Minibinder edits against a clostridial Se/S carrier-like domain

The target is the putative Se/S carrier protein-like domain-containing protein from Clostridiales bacterium.

Target sequence: MENIIAVFNNRSHTMQFASYLKRMGVRCKTINTPRELSVSCGISAIFPYANLKQAKFILDRYRFSSFVKFYLIYTNGVFKKYQPL

Starting binder: GPEDALFDEVEALAQALERMGNITEAILFRGEDGDDVLVVMYVRDVRETLAYLDRRLPEIRRELTRDEDGREVVIVRAPDGYKIEIRRDERLDQ

In silico complex, binder last:
């Protein structure tokens, strides 16, 4: 199963980003940001890989200053791999 | 490539520990250009996991140490030099 997380350094920006994706019909949730991703905000938006284009559209339109990076997440049982995009 | 082999080895170790019921999560973070890799395994019991490694994989370089908060961490060095951190899953304490 492949998902994308959008990592921000600002909780309000994470919530706004997630809200805009939901308004576009994307199945988007919020999750605790993995502690290993040395960021000041502990909440990230997660959404399916298939919706990366919609997520990029939102970033381009609203230009969130606290956006850090997208990570592609691969999950297989207890194993997770985070790949920066 | 070599990094793909590392991913396979980490996944295999995580699956072996999962079959023993000790591991809750194994995470691999890749750096921007693939030059940095961080591997963290969260386990139910660090000492039990260390005992498993001592018995089953005695040739692997490993060290029990503590982080800045005093929490036990086992550092494992893969043959190719990558570091694997084994930590207690503190979410189990909730």
């Amino acid at each position: 199963m492949e998902n994308i997380i959008a990592v921000f350094n600002n909780r309000s920006h994470t919530m706004q980003f997630a809200s805009y994706l939901k308004r576009m019909g994307v199945r988007c949730k919020t999750i605790n940001t993995p502690r290993e991703l040395s960021v000041s905000c502990g909440i990230s938006a997660i959404f399916p890989y298939a919706n990366l284009k919609q997520a990029k559209f939102i970033l381009d339109r609203y230009r969130f200053s606290s956006f850090v990076k997208f990570y592609l997440i691969y999950t297989n049982g207890v194993f997770k791999k985070y790949q920066p995009l | 490539g070599p990094e793909d082999a590392l991913f396979d080895e980490v996944e295999a170790l995580a699956q072996a520990l999962e079959r023993m019921g000790n591991i809750t999560e194994a995470i691999l973070f890749r750096g921007e250009d693939g030059d940095d890799v961080l591997v963290v395994m969260y386990v139910r019991d660090v000492r039990e996991t260390l005992a498993y490694l001592d018995r089953r994989l005695p040739e692997i370089r490993r060290e029990l140490t503590r982080d800045e908060d005093g929490r036990e961490v086992v550092i494992v060095r893969a043959p190719d030099g990558y570091k694997i951190e084994i930590r207690r899953d503190e979410r189990l304490d909730q």

Every structure and binding outcome here comes from computation, not experiment.

Q: The binder's helix residue Phe7 rests against the target's Lys81. Indicate whether alanine in place of Phe7 raises, lowers, or preserves predicted binding.

A: It raises it, and this mutant becomes the running best. Ala7 only grazes target Phe79 and Lys81, while binder Arg91 now meets target Arg35. The contacts don't clearly explain the gain.

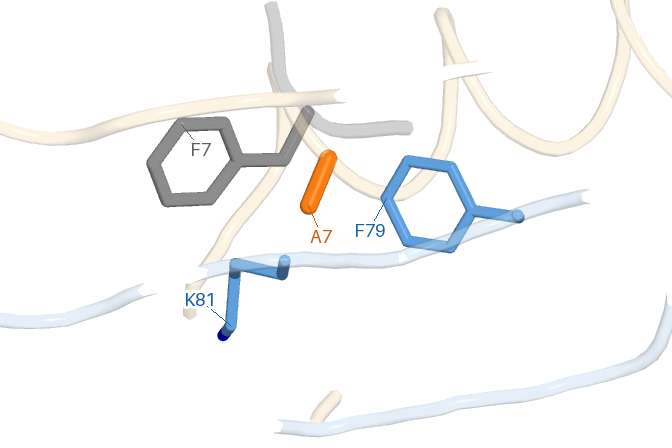
Alanine (orange) in place of Phe7 (gray), with target Phe79 and Lys81 (blue). Only one of the repeated predictions is pictured each time, with dashes for its possible hydrogen bonds; the discussion ignores those that don't recur across predictions.

Q: Binder helix residue Glu18 leans on target Val78, which binder loop residue Ile23 just brushes. What happens to binding with histidine in place of Glu18 and leucine in place of Ile23?

A: It is predicted to stay put, so neither edit is kept. Leu23 settles against target Val78 as His18 lets go, perhaps an even trade.

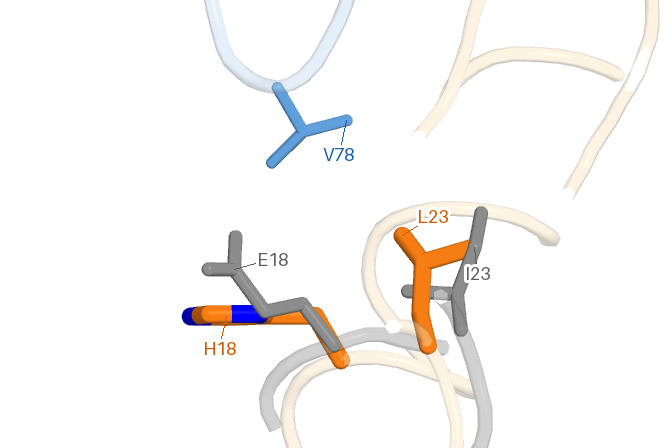
Leucine in place of Ile23 and histidine in place of Glu18, with target Val78.

Q: Binder helix residue Glu11 hydrogen-bonds to the target's Asn76 and touches its Phe79; binder Glu25, on the first strand, forms salt bridges with target Arg35 and Lys80. Does leucine in place of Glu11, with arginine in place of Glu25, improve binding, or is it a liability?

A: It's a large predicted liability, leaving no reliable docking arrangement. Arg25 probably repels the positive pair that glutamate attracted, though Leu11 may contribute.

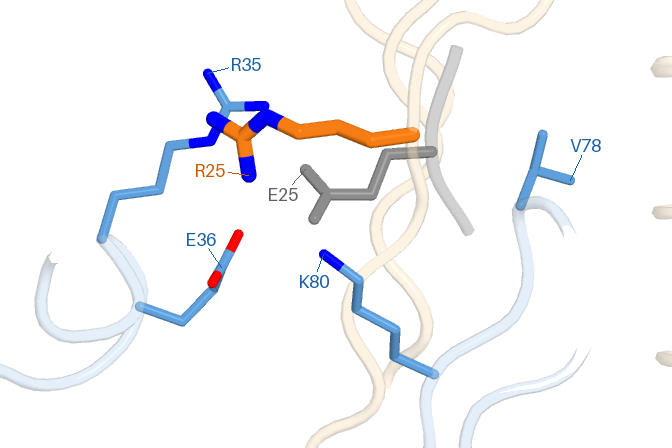
Arginine in place of Glu25, overlaid on the earlier pose, with target Arg35, Glu36, Val78 and Lys80.

Q: On the binder's first strand, Thr24 skims target Val78, Ile27 meets target Tyr82, and Phe29 nestles among target Pro34, Glu36, Leu37 and Tyr82. Could methionine in place of Thr24, histidine in place of Ile27 and lysine in place of Phe29 give a tighter hold?

A: No, a looser hold is predicted. His27 hydrogen-bonds to target Tyr82 and Lys29 to the backbone of target Glu36, while Met24 stays marginal. Polar groups may be costly in this largely nonpolar patch, but no edit is isolated.

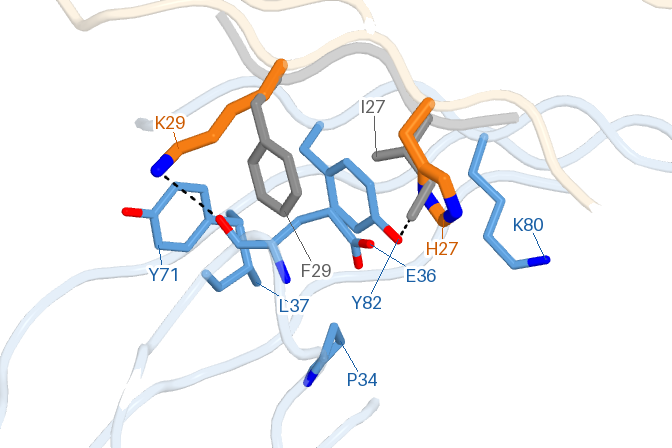
Lysine in place of Phe29 and histidine in place of Ile27, with target Pro34, Glu36, Leu37, Tyr71 and Tyr82.

Q: Binder Thr24 lies near target Val78, and binder Ile27 against target Tyr82. True or false: relative to the running best, aspartate in place of Thr24 and glutamate in place of Ile27 would favor binding.

A: False; they are predicted to disfavor it heavily, and the binder's placement becomes uncertain. An acid at 27 may be repelled by target Glu36.

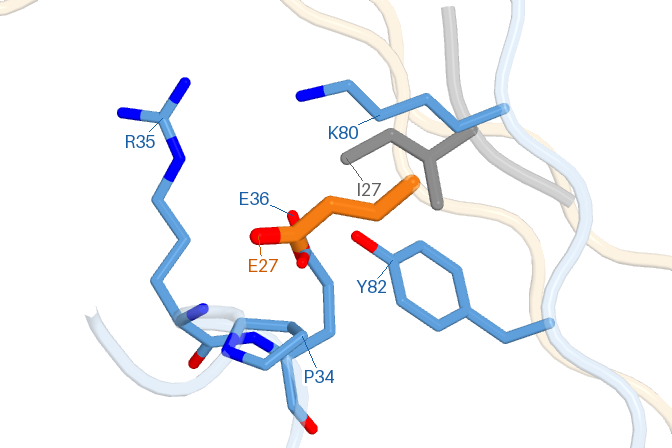
Glutamate in place of Ile27, overlaid on the earlier pose, with target Arg35, Glu36, Lys80 and Tyr82.

Q: Binder Glu25 pairs with target Arg35 and Lys80; binder loop residue Glu32 pairs with the target's Lys69 and touches its Pro84. Say what aspartate in place of both Glu25 and Glu32 does to the interaction.

A: It loosens the modelled interaction. Asp32 keeps its salt bridge, but Asp25 loses both, suggesting that position 25 needs glutamate's longer reach.

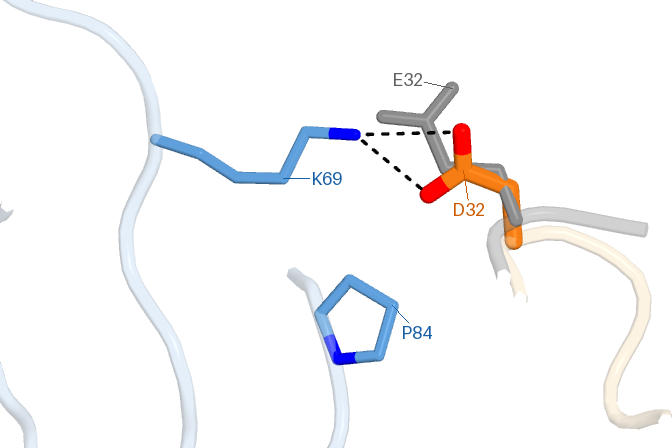
Aspartate in place of Glu32, with target Lys69 and Pro84.

Q: Binder Glu18 contacts target Val78, and binder Glu32 bridges to target Lys69. Indicate whether isoleucine in place of Glu18, with glutamine in place of Glu32, raises, lowers, or preserves predicted binding.

A: It lowers it sharply, and no dependable complex emerges. Neutral glutamine cannot form the salt bridge, a plausible cause, although Ile18 may share the blame.

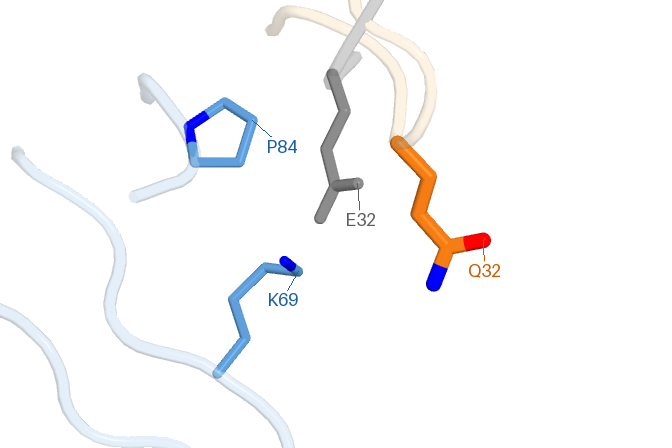
Glutamine in place of Glu32, with target Lys69 and Pro84.

Q: Binder Glu18, Ile27 and Glu32 meet target Val78, Tyr82 and Lys69, respectively. What happens to binding with aspartate in place of Glu18, valine in place of Ile27 and aspartate in place of Glu32?

A: It is expected to go up, and all three edits join Ala7 in the running best. Each keeps that partner; Val27 adds target Glu36, while Asp32 leaves target Pro84. Shorter side chains of unchanged chemistry may fit more neatly, but no single edit can be credited.

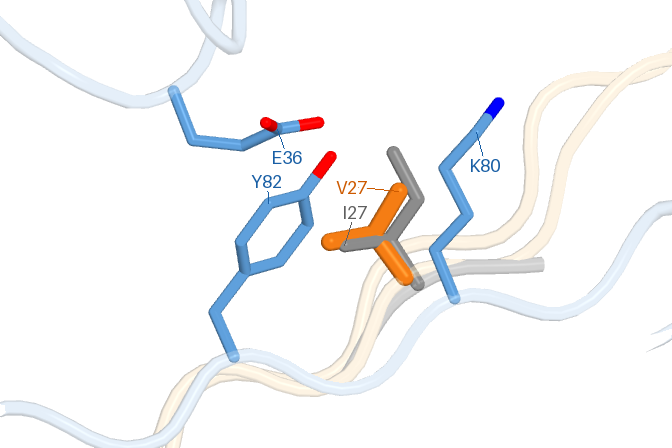
Valine in place of Ile27, with target Glu36, Lys80 and Tyr82.

Q: Binder strand residue Leu28 lies against target Phe79 and Lys81, and binder Glu25 bridges target Arg35 and Lys80. Does methionine in place of Glu25, with aspartate in place of Leu28, improve binding, or is it a liability?

A: It's a severe predicted liability, with no trustworthy bound structure. The likely costs are lost salt bridges and a charge pressed against an aromatic ring.

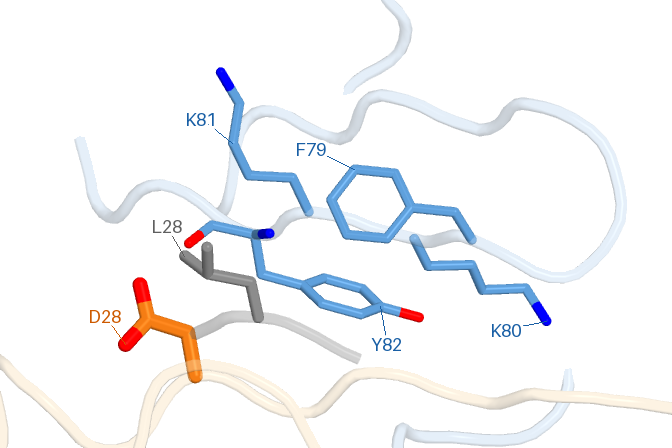
Aspartate in place of Leu28, overlaid on the earlier pose, with target Phe79 through Tyr82.

Q: Binder loop residue Gly31 hardly reaches target Pro84. Could phenylalanine in place of Gly31 give a tighter hold?

A: No, the computed hold is looser. Phe31 only brushes target Leu37, Tyr71 and Pro84, while binder Glu11 loses its contacts and binder Ala26 its backbone bond to target Val78. The added bulk may shift the binder.

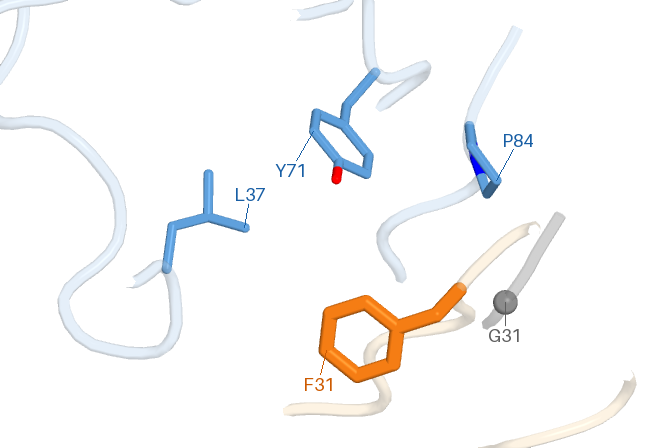
Phenylalanine in place of Gly31, with target Leu37, Tyr71 and Pro84.

Q: Binder Asp18 touches target Val78, binder Leu28 meets target Phe79 and Lys81, and binder Tyr42, on the second strand, hydrogen-bonds to target Glu36. True or false: asparagine in place of Asp18, histidine in place of Leu28 and phenylalanine in place of Tyr42 would favor binding.

A: False; predicted binding falls far below the running best, and the docking is unresolved. Losing leucine's nonpolar fit or tyrosine's hydroxyl could be responsible, but the edits can't be separated.

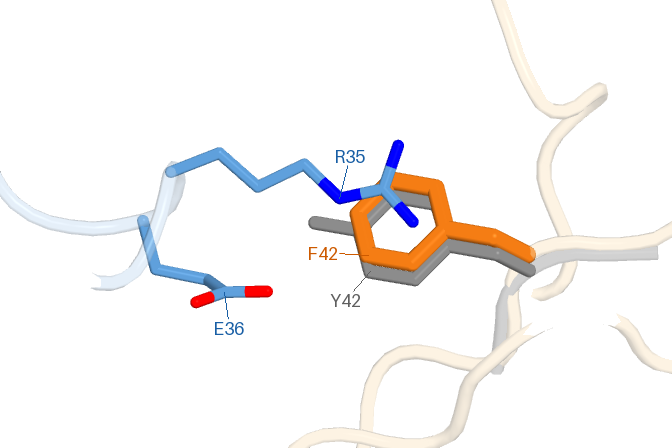
Phenylalanine in place of Tyr42, overlaid on the earlier pose, with target Arg35 and Glu36.

Q: Binder Glu11 engages target Asn76 and Phe79, and binder Glu25 engages target Arg35 and Lys80. Say what aspartate in place of Glu11, with leucine in place of Glu25, does to the interaction.

A: It greatly loosens the modelled interaction, leaving no credible placement. Every mutant replacing Glu25 has fared worse, which implicates its salt bridges, though it never changes alone.

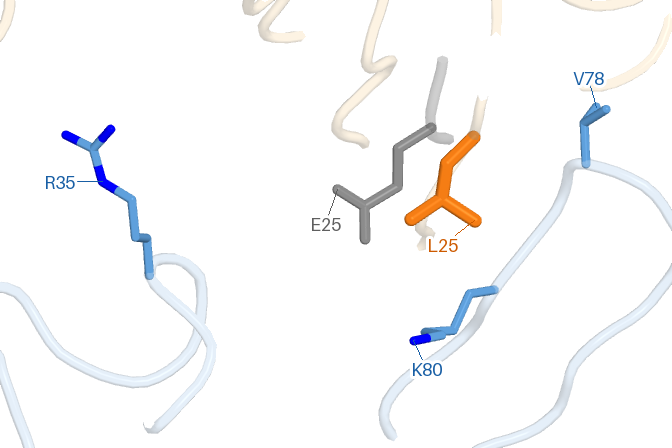
Leucine in place of Glu25, with target Arg35, Val78 and Lys80.

Q: Binder Asp18 rests on target Val78, and binder Asp32 pairs with target Lys69. Indicate whether serine in place of Asp18, with valine in place of Asp32, raises, lowers, or preserves predicted binding.

A: It lowers it. Ser18 has no lasting contact, and Val32 merely skims target Lys69 and Pro84. Since His18 also lost contact in a neutral mutant, the missing salt bridge seems the likelier cause.

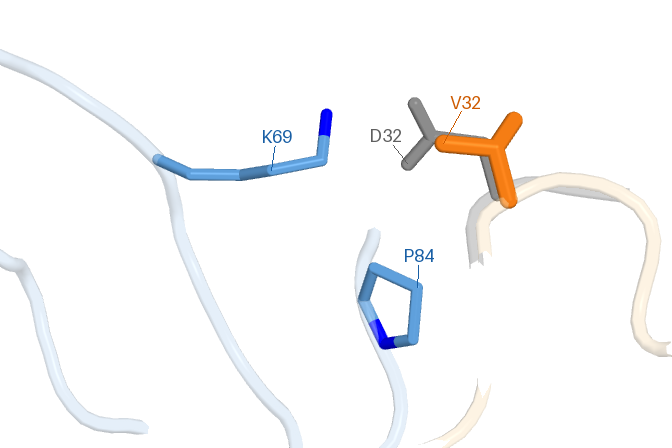
Valine in place of Asp32, with target Lys69 and Pro84.

Q: In the binder's loops, Pro79 has no stable target contact, and Arg91 lies against target Arg35. What happens to binding with serine in place of Pro79 and glutamate in place of Arg91?

A: It is predicted to go up, and both edits enter the running best. Glu91 forms a salt bridge with target Arg35, while Ser79 remains unengaged. Turning repulsion into attraction probably helps, though neither edit is tried alone.

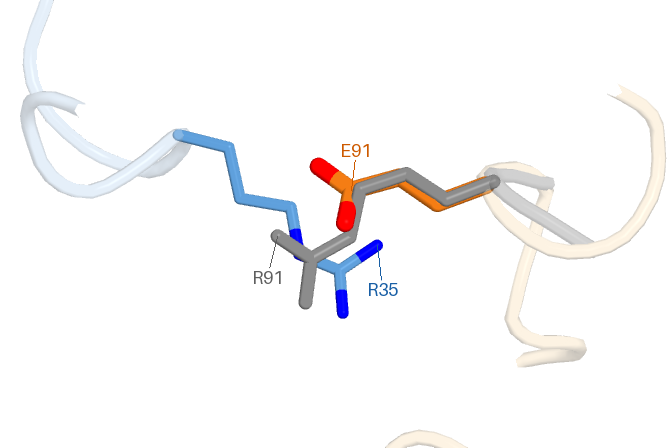
Glutamate in place of Arg91, with target Arg35.

Q: Binder Glu11 now hydrogen-bonds to target Tyr74 and Asn76. Does glutamine in place of Glu11 improve binding, or is it a liability?

A: Neither; it's predicted to be neutral and isn't kept. Gln11 loses both bonds but still lies against target Asn76 and Phe79, suggesting that those bonds add little.

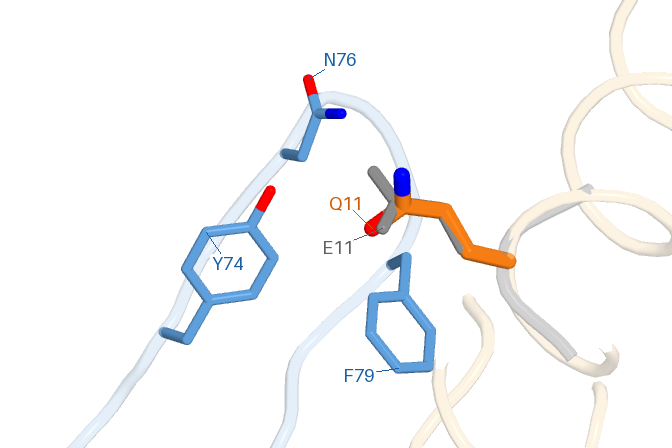
Glutamine in place of Glu11, with target Tyr74, Asn76 and Phe79.

Q: Binder Glu11 bonds to target Tyr74 and Asn76, binder Phe29 fills the patch around target Leu37, and binder Arg30 pairs backbones with target Tyr82. Could glutamine in place of Glu11, leucine in place of Phe29 and valine in place of Arg30 give a tighter hold?

A: No, the predicted hold stays similar, and the running best stands. Gln11 bonds to target Asn76, Leu29 retains target Leu37 and Tyr71, and Val30 keeps the backbone bond while adding target Gln83 and Pro84. That may offset leucine's smaller footprint.

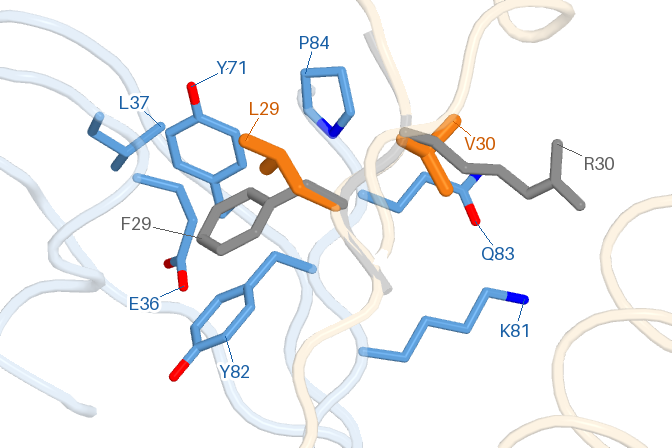
Leucine in place of Phe29 and valine in place of Arg30, with target Leu37, Tyr71, Tyr82, Gln83 and Pro84.

The overall best design carries Ala7, Asp18, Val27, Asp32, Ser79 and Glu91. It is predicted to bind far better than the start, with a confidently modelled interface.

Final binder: GPEDALADEVEALAQALDRMGNITEAVLFRGDDGDDVLVVMYVRDVRETLAYLDRRLPEIRRELTRDEDGREVVIVRASDGYKIEIRRDEELDQ

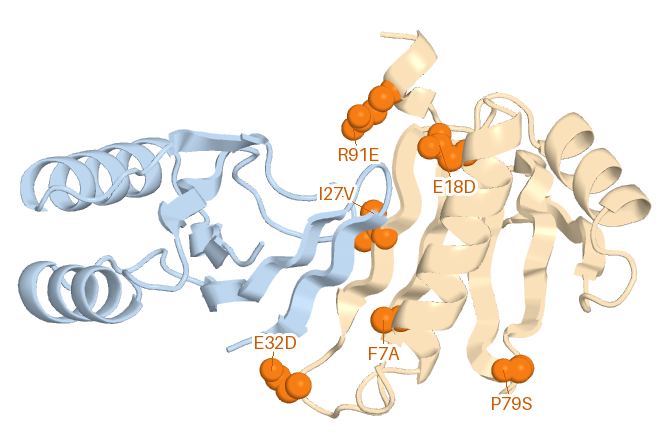
The final complex, with the target pale blue, the binder pale orange and changed side chains as orange spheres.

The predictions favor a binder strand whose residues 26, 28 and 30 pair backbones with target Val78, Lys80 and Tyr82. Nonpolar side chains suit this binder stretch: valine or isoleucine at 27, leucine at 28, and phenylalanine or possibly leucine at 29. Binder Tyr42 appears worth keeping for its bond to target Glu36, and binder position 11 accepts glutamate or glutamine.

Around that core, the predictions favor acids facing the target's positive charges: glutamate at binder position 25 for target Arg35 and Lys80, either acid at 32 for target Lys69, and glutamate at 91 for target Arg35. They disfavor shortening binder Glu25, removing the charge at 25 or 32, putting polar groups at 27 through 29, and phenylalanine at 7 or 31. Most of these preferences are inferred from combined edits.